# Side-chain swaps in an antibody against a DUF488 family protein

The target is a DUF488 family protein: MDRVLRMKRVYDPPAGDDGHRVLVDRLWPRGLAKEAARVDEWPKEVTPSTELRKWYHEDPDGRRDEFTRRYLHELDGPDQQAGLARLWAALGRGPVTLLTSAKDVAHSHVPVLVSVLEGKPGSGGHGGRPHGGGPKS

The starting antibody Fv, numbered sequentially along each chain: VH: QVQLVQSGAEVKKPGSSVKVSCKASGGNFNDYFIIWVRQAPGQGLEWMGRIYPEYDVANYAQKFQGRVTITADKSTTTAYMELSSLRSEDTAVYYCARGSVRAIFNGVADWGQGTLVTVSS VL: DIQMTQSPSTLSASVGDRVTITCRASQSVNNYLAWYQQKPGKAPKLLIYKASSLQSGVPSRFSGSGSGTEFTLTISSLQPDDFATYYCQQDSLLTSTFGQGTKLEIK

In silico complex, binder last:
Amino acid sequence: MDRVLRMKRVYDPPAGDDGHRVLVDRLWPRGLAKEAARVDEWPKEVTPSTELRKWYHEDPDGRRDEFTRRYLHELDGPDQQAGLARLWAALGRGPVTLLTSAKDVAHSHVPVLVSVLEGKPGSGGHGGRPHGGGPKS
Amino acid sequence: QVQLVQSGAEVKKPGSSVKVSCKASGGNFNDYFIIWVRQAPGQGLEWMGRIYPEYDVANYAQKFQGRVTITADKSTTTAYMELSSLRSEDTAVYYCARGSVRAIFNGVADWGQGTLVTVSS
Amino acid sequence: DIQMTQSPSTLSASVGDRVTITCRASQSVNNYLAWYQQKPGKAPKLLIYKASSLQSGVPSRFSGSGSGTEFTLTISSLQPDDFATYYCQQDSLLTSTFGQGTKLEIK
């Protein structure tokens, strides 16, 4: 495996092995200066739409599967696809760390994006809850 | 109109290398990715790898890792596939095909004509 | 790399038949699956992408369905031009894999 992809909170300190640091939130993190964040790229086009994000946050536990399906559909747009290609190319050049301000990264959109970049788009949709090999159809 | 024109058939000895070219015309070369697919006589399609010419980054099927190199030359809008350490089982028709970086999962609709590579002693 | 398994390997059918070809992935590929038709001596032709989207210029008797690990290609009323070999392909940003093919023959 010659590609290294990590997820991290943007508020955690930058590490030497983070490589290319990519903010994958639509909004800039509150209370964090751009110079201090050491963000190398901010591809807003690969983040969920504002409407989808707001809808998901109304009931995250109940809406995870539908959120995943809708987010994967949003990623099919032409600008989103070009953004994914650029991130995939960055993975070919070295480690990439995806950054989010979400407190619970496992239940954010980031695992879905990771699954697409790793070529396993169905695996990120469960966010660790409820976990199992038999999700509802 | 989009056209992918490949180099001509080759006859090679075991242990040598072959480099097949695929010249693309039509559209902006940087808006596309190019894949290489081979097909041995009477056999199925086998995906070898893909390149994104804009970024000059390629990826390969595990089976070919270490033997295949895929490159692109933006100035001539040409992609290349080089396969080394040839064996008789590498005898196949080699195809290039292309898709759009703005529709990565829409498959590949534009195919080259194929290049027969024969490996025999 | 994800493994793709097609069934059946060979299918005999008559003009007018409804035929179904199945493709199974070794792990989930969401709906990132394409179907191709290939006739002897010719490059493959794209039929279906993203499991169910019909490529421009492909007759509507072709349809695709499925998601995750199991997918089908259906020809609703087989025509003489449809005798060919069919391949599924999973695609991802990392690698891609074709199924081994299904040869559709005239009965």
């Amino acid at each position: 495996m010659d590609r290294v992809l990590r997820m991290k909170r943007v508020y955690d300190p930058p590490a030497g092995d983070d490589g290319h640091r990519v903010l994958v939130d639509r909004l800039w993190p509150r209370g964090l200066a751009k110079e201090a964040a050491r963000v190398d790229e901010w591809p807003k086009e690969v983040t969920p739409s504002t409407e989808l994000r707001k809808w998901y946050h109304e009931d995250p536990d109940g809406r995870r599967d539908e959120f995943t399906r809708r987010y994967l559909h949003e990623l099919d747009g032409p600008d989103q696809q070009a953004g994914l290609a650029r991130l995939w190319a960055a993975l070919g050049r070295g480690p990439v760390t995806l950054l989010t301000s979400a407190k619970d990264v496992a239940h954010s959109h980031v695992p879905v994006l990771v699954s697409v970049l790793e070529g396993k788009p169905g695996s990120g949709g469960h966010g660790g809850r409820p976990h199992g090999g038999g999700p509802k159809s | 109109q989009v056209q992918l024109v490949q180099s001509g058939a080759e006859v090679k000895k075991p242990g040598s290398s072959v480099k097949v070219s695929c010249k693309a015309s039509g559209g902006n070369f940087n808006d596309y990715f190019i894949i290489w697919v081979r097909q041995a006589p009477g056999q199925g399609l086998e995906w070898m790898g893909r390149i994104y010419p804009e970024y000059d980054v390629a990826n390969y099927a595990q089976k070919f890792q270490g033997r295949v190199t895929i490159t692109a030359d933006k100035s001539t809008t040409t992609a290349y596939m080089e396969l080394s350490s040839l064996r008789s089982e590498d005898t196949a028709v080699y195809y290039c095909a292309r898709g759009s970086v703005r529709a990565i999962f829409n498959g590949v609709a534009d195919w080259g004509q194929g290049t027969l590579v024969t490996v025999s002693s | 790399d994800i493994q793709m398994t097609q069934s059946p390997s060979t299918l005999s059918a008559s003009v007018g038949d409804r035929v179904t070809i199945t493709c199974r992935a070794s792990q989930s590929v969401n709906n990132y699956l394409a179907w191709y038709q290939q006739k002897p001596g010719k490059a493959p032709k794209l039929l279906i992408y993203k499991a169910s989207s019909l490529q421009s210029g492909v007759p509507s008797r072709f349809s695709g369905s499925g998601s995750g690990t199991e997918f089908t290609l259906t020809i609703s009323s087989l025509q003489p031009d449809d005798f060919a070999t069919y391949y599924c392909q999973q695609d991802s940003l990392l690698t891609s894999t074709f199924g081994q093919g299904t040869k559709l023959e005239i009965k």

Every structure and binding outcome here is a computed prediction, not a measurement.

## Trial 1: light-chain Ser92Ala

The template, meaning the best design so far, is initially the starting antibody. Its light-chain Ser92, in CDR-L3, rests against Gly119 in a target loop. Should you prioritize Ser92Ala?

Prediction: No, expected binding falls, so the template stands.

Ala92 still meets Gly119, but heavy-chain Ile104 loses target Ala85 and light-chain Leu93 loses target Leu117. The serine hydroxyl may help position the wider interface.

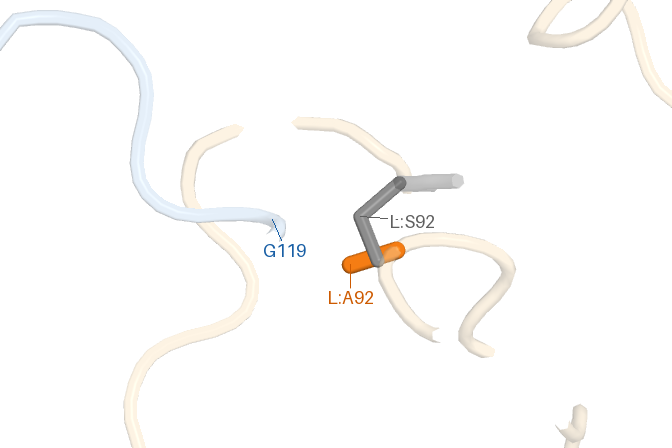
Light-chain Ser92Ala beside target Gly119, with the old side chain gray, the new one orange and the target blue. The close-ups each come from a single predicted structure, whose polar contacts are dashed; some don't hold up in repeat predictions, and the text doesn't count them.

## Trial 2: heavy-chain Phe105Tyr

Heavy-chain Phe105, in CDR-H3, lies against Gln81 on a target helix. What does Phe105Tyr do to binding?

Prediction: It greatly weakens modelled binding, and Phe105 stays.

Tyrosine touches the same glutamine, so the contacts do not explain the loss. One possibility is that its hydroxyl becomes buried without a hydrogen-bond partner.

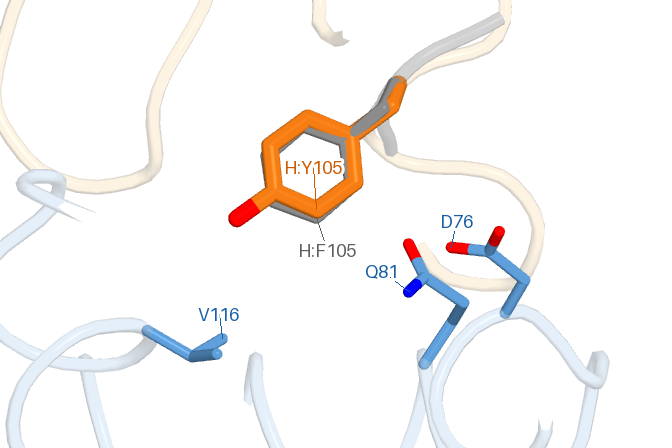
Heavy-chain Phe105Tyr with target Asp76, Gln81 and Val116.

## Trial 3: light-chain Asn30Trp, Ser53Asn and Leu94Arg

On the light chain, Asn30 (CDR-L1) meets target Pro121, Ser53 (CDR-L2) has no consistent partner, and Leu94 (CDR-L3) grazes target Arg3, Trp88 and Glu118. Would a variant with Asn30Trp, Ser53Asn and Leu94Arg beat the template?

Prediction: Probably not; it is expected to fall far short. All three swaps are dropped.

The antibody cannot be placed reliably on the target, so its new contacts are unknown, and no single swap can be blamed.

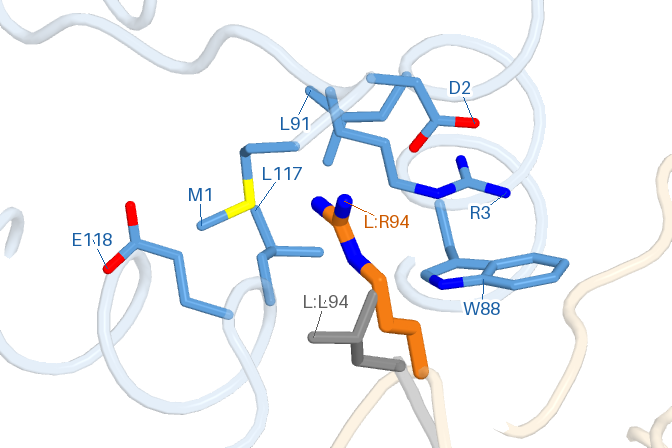
Light-chain Leu94Arg overlaid on the template's pose, near target Arg3, Trp88 and Glu118.

## Trial 4: light-chain Leu94Ser

Light-chain Leu94 only skims target Arg3, Trp88 and Glu118. Is Leu94Ser a good or bad idea?

Prediction: A bad idea; computed binding drops sharply. Leu94 remains.

No dependable pose emerges. Leucine's faint contacts hardly account for that, though its bulk may support CDR-L3 in a way that little serine cannot.

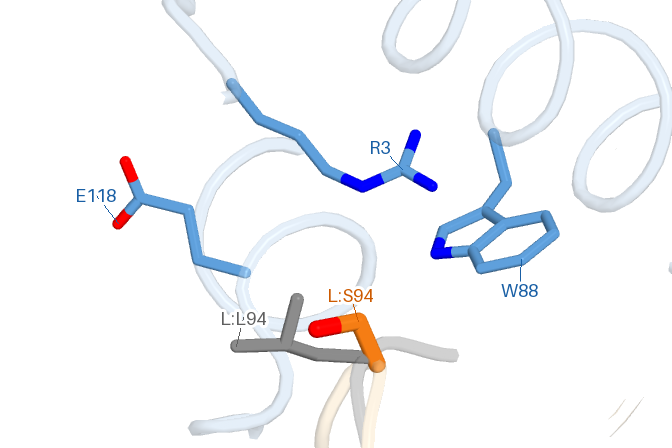
Light-chain Leu94Ser overlaid on the template's pose, with target Arg3, Trp88 and Glu118.

## Trial 5: light-chain Tyr32Asp

Light-chain Tyr32, in CDR-L1, leans on Pro121 in the target loop. Does Tyr32Asp deserve priority?

Prediction: No, predicted binding falls steeply, and the swap is set aside.

The antibody adopts a different pose, with Asp32 just brushing target Trp42. Aromatic rings pair well with proline, and a short, charged side chain probably cannot replace that surface.

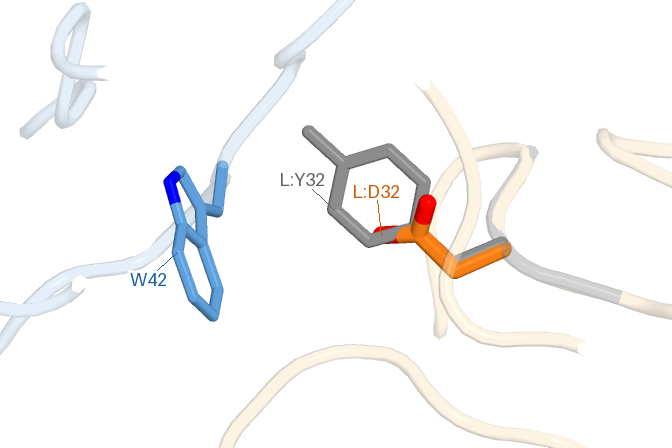
Light-chain Tyr32Asp near target Trp42, with the template overlaid on the new pose.

## Trial 6: heavy-chain Tyr52His, Val101Ala and Ala103Leu

Heavy-chain Tyr52, in CDR-H2, presses on target Ala85 and Trp88. In CDR-H3, Val101 forms a backbone-to-backbone hydrogen bond with target Ala82, and Ala103 grazes target Gln81. What do Tyr52His, Val101Ala and Ala103Leu do together?

Prediction: They severely weaken expected binding, and none is kept.

The pose becomes uncertain. A more polar ring at 52 or redistributed bulk in CDR-H3 could spoil the fit along the target helix, but this trial cannot separate them.

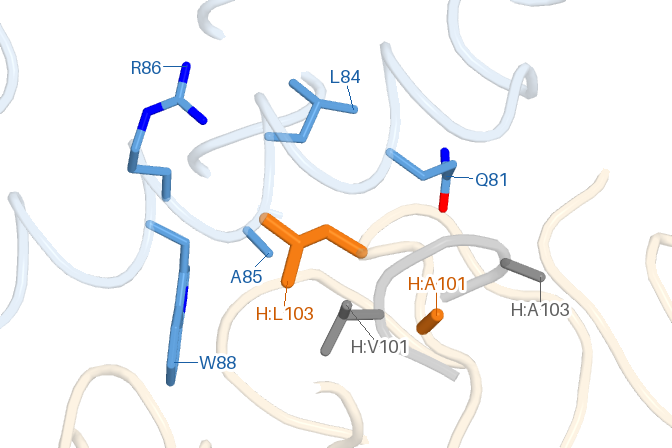
Heavy-chain Ala103Leu and Val101Ala overlaid on the template's pose, with target Gln81, Leu84, Ala85 and Trp88.

## Trial 7: heavy-chain Tyr55Ser

Heavy-chain Tyr55, in CDR-H2, covers Arg86 and Ala89 on the target helix. If built, would Tyr55Ser outdo the template?

Prediction: Probably not; its modelled binding is weaker. Tyr55 stays.

Serine makes only glancing contact with target Ala89 and Arg93. It seems too short to cover the surface that the ring spans.

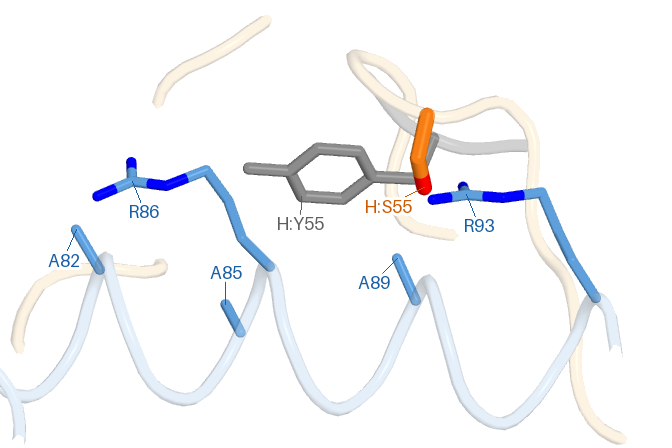
Heavy-chain Tyr55Ser with target Arg86, Ala89 and Arg93.

## Trial 8: heavy-chain Tyr55Asn

Heavy-chain Tyr55Asn puts an amide in place of that same ring over target Arg86 and Ala89. Good idea or bad?

Prediction: Bad; computed binding plunges, and the template is unchanged.

There is no trustworthy pose to inspect. Taken with serine, the result suggests that small polar groups cannot stand in for a broad ring here.

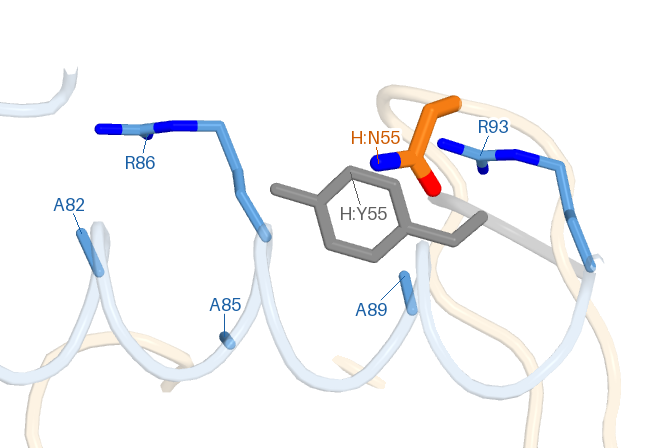
Heavy-chain Tyr55Asn with target Ala85, Arg86 and Ala89.

## Trial 9: heavy-chain Asn59Leu, light-chain Ser28Arg and Leu94Phe

Heavy-chain Asn59 (CDR-H2) contacts target Trp88. Light-chain Ser28 (CDR-L1) skims target Lys120, Pro121 and Gly122, while light-chain Leu94 skims target Arg3, Trp88 and Glu118. Should you prioritize combining Asn59Leu, Ser28Arg and Leu94Phe?

Prediction: There is no particular reason to; expected binding is about the same. The template stands.

Light-chain Phe94 settles against target Arg3 and Leu91, and its neighbour Leu93 gains target Glu118. However, heavy-chain Leu59 leaves Trp88 and only brushes target Arg3 and Gly92, while light-chain Arg28 just reaches Pro121. Gains and losses may cancel.

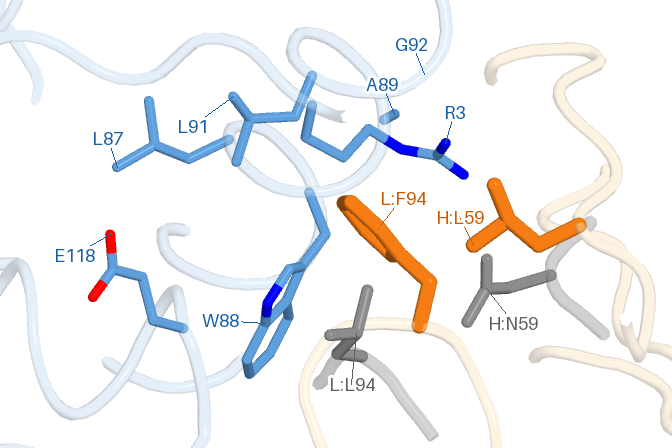
Light-chain Leu94Phe and heavy-chain Asn59Leu with target Arg3, Trp88, Leu91 and Gly92.

## Trial 10: heavy-chain Tyr52Phe

Heavy-chain Tyr52 sits against target Ala85 and Trp88. How does Tyr52Phe affect binding?

Prediction: It strengthens modelled binding, and this variant becomes the template.

Phe52 keeps both partners. These largely nonpolar neighbours probably suit a ring with no hydroxyl to pull away from water.

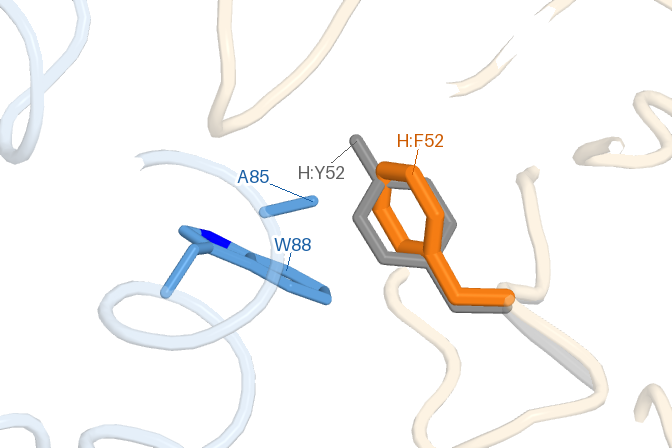
Heavy-chain Tyr52Phe with target Ala85 and Trp88.

## Trial 11: heavy-chain Ile104Asn

Heavy-chain Ile104, in CDR-H3, touches target Gln81 and Ala85 and makes a backbone hydrogen bond to Gln81. Would Ile104Asn beat the template?

Prediction: Probably not; predicted binding is far weaker, so Ile104 is retained.

The antibody has no reliable placement. Asparagine could in principle make the same backbone bond, which points to isoleucine's branched, nonpolar side chain as the likely loss.

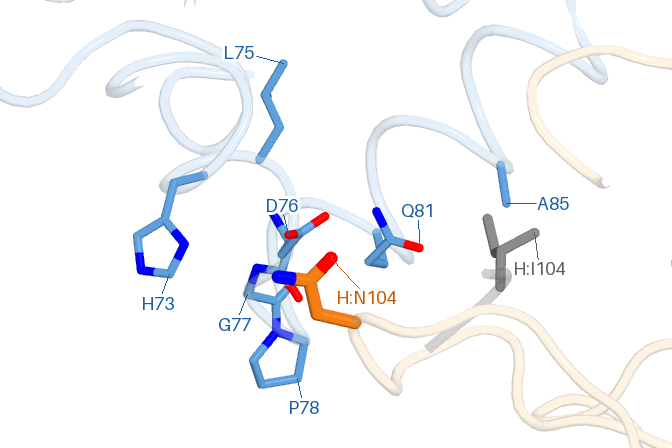
Heavy-chain Ile104Asn overlaid on the template's pose, with target Asp76, Gln81 and Ala85.

## Trial 12: light-chain Asn30Tyr

Light-chain Asn30 rests on target Pro121. Is Asn30Tyr a good or bad move?

Prediction: A good move; computed affinity rises. Tyr30 joins the template.

Tyrosine keeps Pro121 and also reaches Leu72 on a target helix. Bridging these two nonpolar side chains plausibly explains the gain.

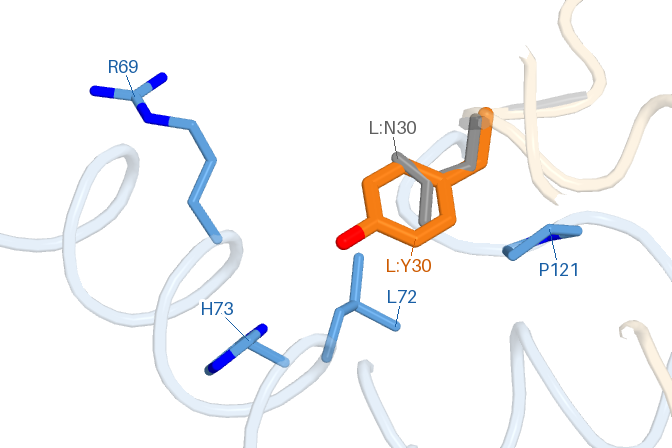
Light-chain Asn30Tyr with target Arg69, Leu72, His73 and Pro121.

## Trial 13: heavy-chain Phe52Asn

Heavy-chain Phe52 lies on target Ala85 and Trp88. Is Phe52Asn worth prioritizing?

Prediction: No, expected binding falls a long way. Phe52 stays.

The pose is too uncertain to show new contacts. With phenylalanine ahead of both tyrosine and asparagine, this site appears to prefer a large nonpolar face.

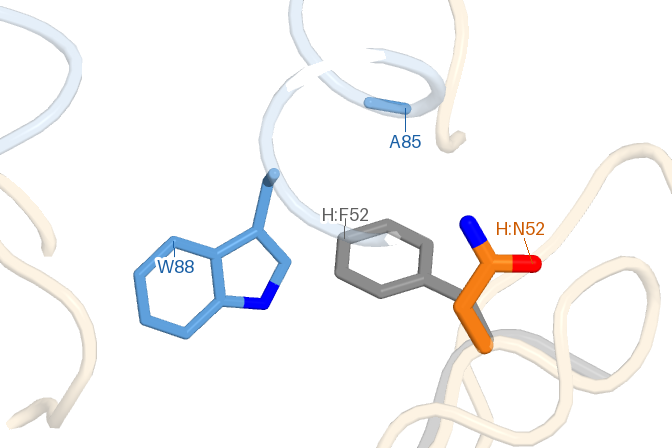
Heavy-chain Phe52Asn overlaid on the template's pose, with target Ala85 and Trp88.

## Trial 14: heavy-chain Ala58Ser and Gly99Gln, light-chain Leu94Lys

Heavy-chain Ala58 (CDR-H2) grazes target Arg3, and heavy-chain Gly99 (CDR-H3) has no lasting target contact. In the current template, light-chain Leu94 rests on target Glu118 and Gly119. What do Ala58Ser, Gly99Gln and Leu94Lys do to binding?

Prediction: Together they strengthen modelled binding, and all three enter the template.

Ser58 lightly touches target Arg3 and Trp88, Gln99 still has no steady partner, and Lys94 only skims Glu118 and Gly119. Elsewhere, heavy-chain Phe33 and Arg50 gain target Trp88, and heavy-chain Val57 gains target Gly92. In exchange, heavy-chain Ile104 loses target Ala85, light-chain Leu93 loses target Val116, and light-chain Lys50 loses its salt bridge to target Asp76.

The benefit may come from the antibody resettling around Trp88, though no one swap can be credited.

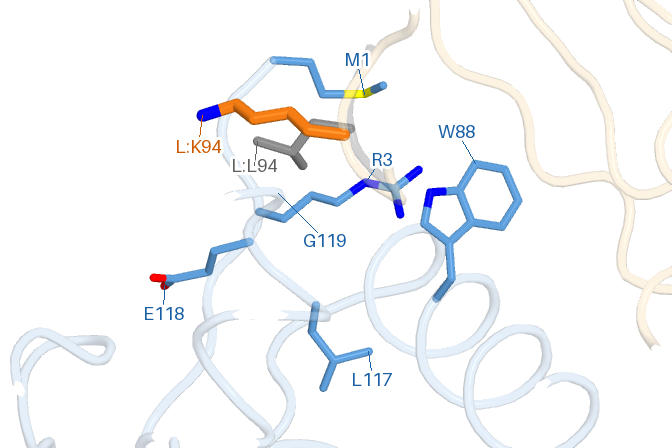
Light-chain Leu94Lys with target Arg3, Trp88, Glu118 and Gly119.

## Trial 15: light-chain Lys94Arg

Light-chain Lys94 brushes target Glu118 and Gly119. Would a Lys94Arg variant outperform the template?

Prediction: Probably not; their computed binding is about even, so Lys94 remains.

Arginine makes the same faint contacts. Both side chains are long and positively charged, which probably makes them interchangeable here.

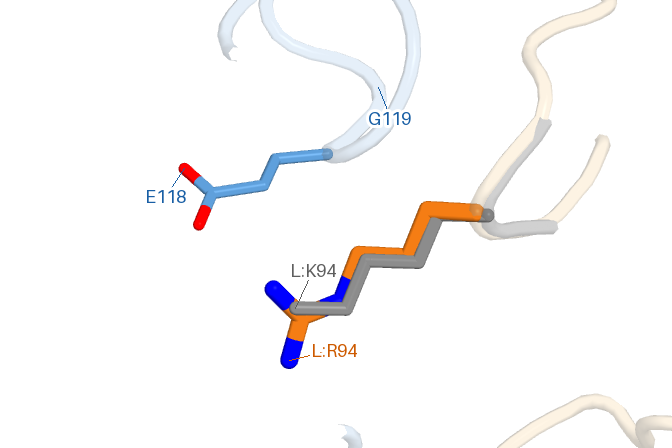
Light-chain Lys94Arg with target Glu118 and Gly119.

## The resulting design and what the target wants

The best design carries heavy-chain Tyr52Phe, Ala58Ser and Gly99Gln with light-chain Asn30Tyr and Leu94Lys. It is predicted to bind far better than the starting antibody, through a confidently modelled interface.

Its sequence: VH: QVQLVQSGAEVKKPGSSVKVSCKASGGNFNDYFIIWVRQAPGQGLEWMGRIFPEYDVSNYAQKFQGRVTITADKSTTTAYMELSSLRSEDTAVYYCARQSVRAIFNGVADWGQGTLVTVSS VL: DIQMTQSPSTLSASVGDRVTITCRASQSVYNYLAWYQQKPGKAPKLLIYKASSLQSGVPSRFSGSGSGTEFTLTISSLQPDDFATYYCQQDSLKTSTFGQGTKLEIK

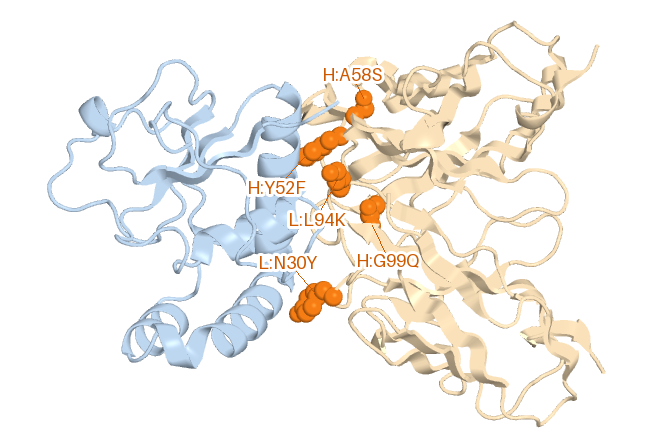
The whole final complex, with the target pale blue, the antibody pale orange and side chains that differ from the start as orange spheres.

The predictions favor a binder that surrounds target Trp88, here with heavy-chain Phe33, Arg50, Phe52, Val57 and Asn59 and light-chain Leu93. Along that helix, they prefer phenylalanine at heavy-chain 52 and 105, tyrosine's broad ring at 55 and nonpolar isoleucine at 104. CDR-H3 adds backbone hydrogen bonds to target Gln81 and Ala82, plus a salt bridge from heavy-chain Arg102 to target Asp79 that no trial tests.

At target Pro121, they favor tyrosines at light-chain 30 and 32. Near target Gly119, serine does better than alanine at light-chain 92, while light-chain 94 seems to accept several larger side chains, nonpolar or positive.

They argue against replacing the contacting rings or heavy-chain Ile104 with small polar or charged residues, adding a hydroxyl to heavy-chain Phe52 or Phe105, and shrinking light-chain 94 to serine.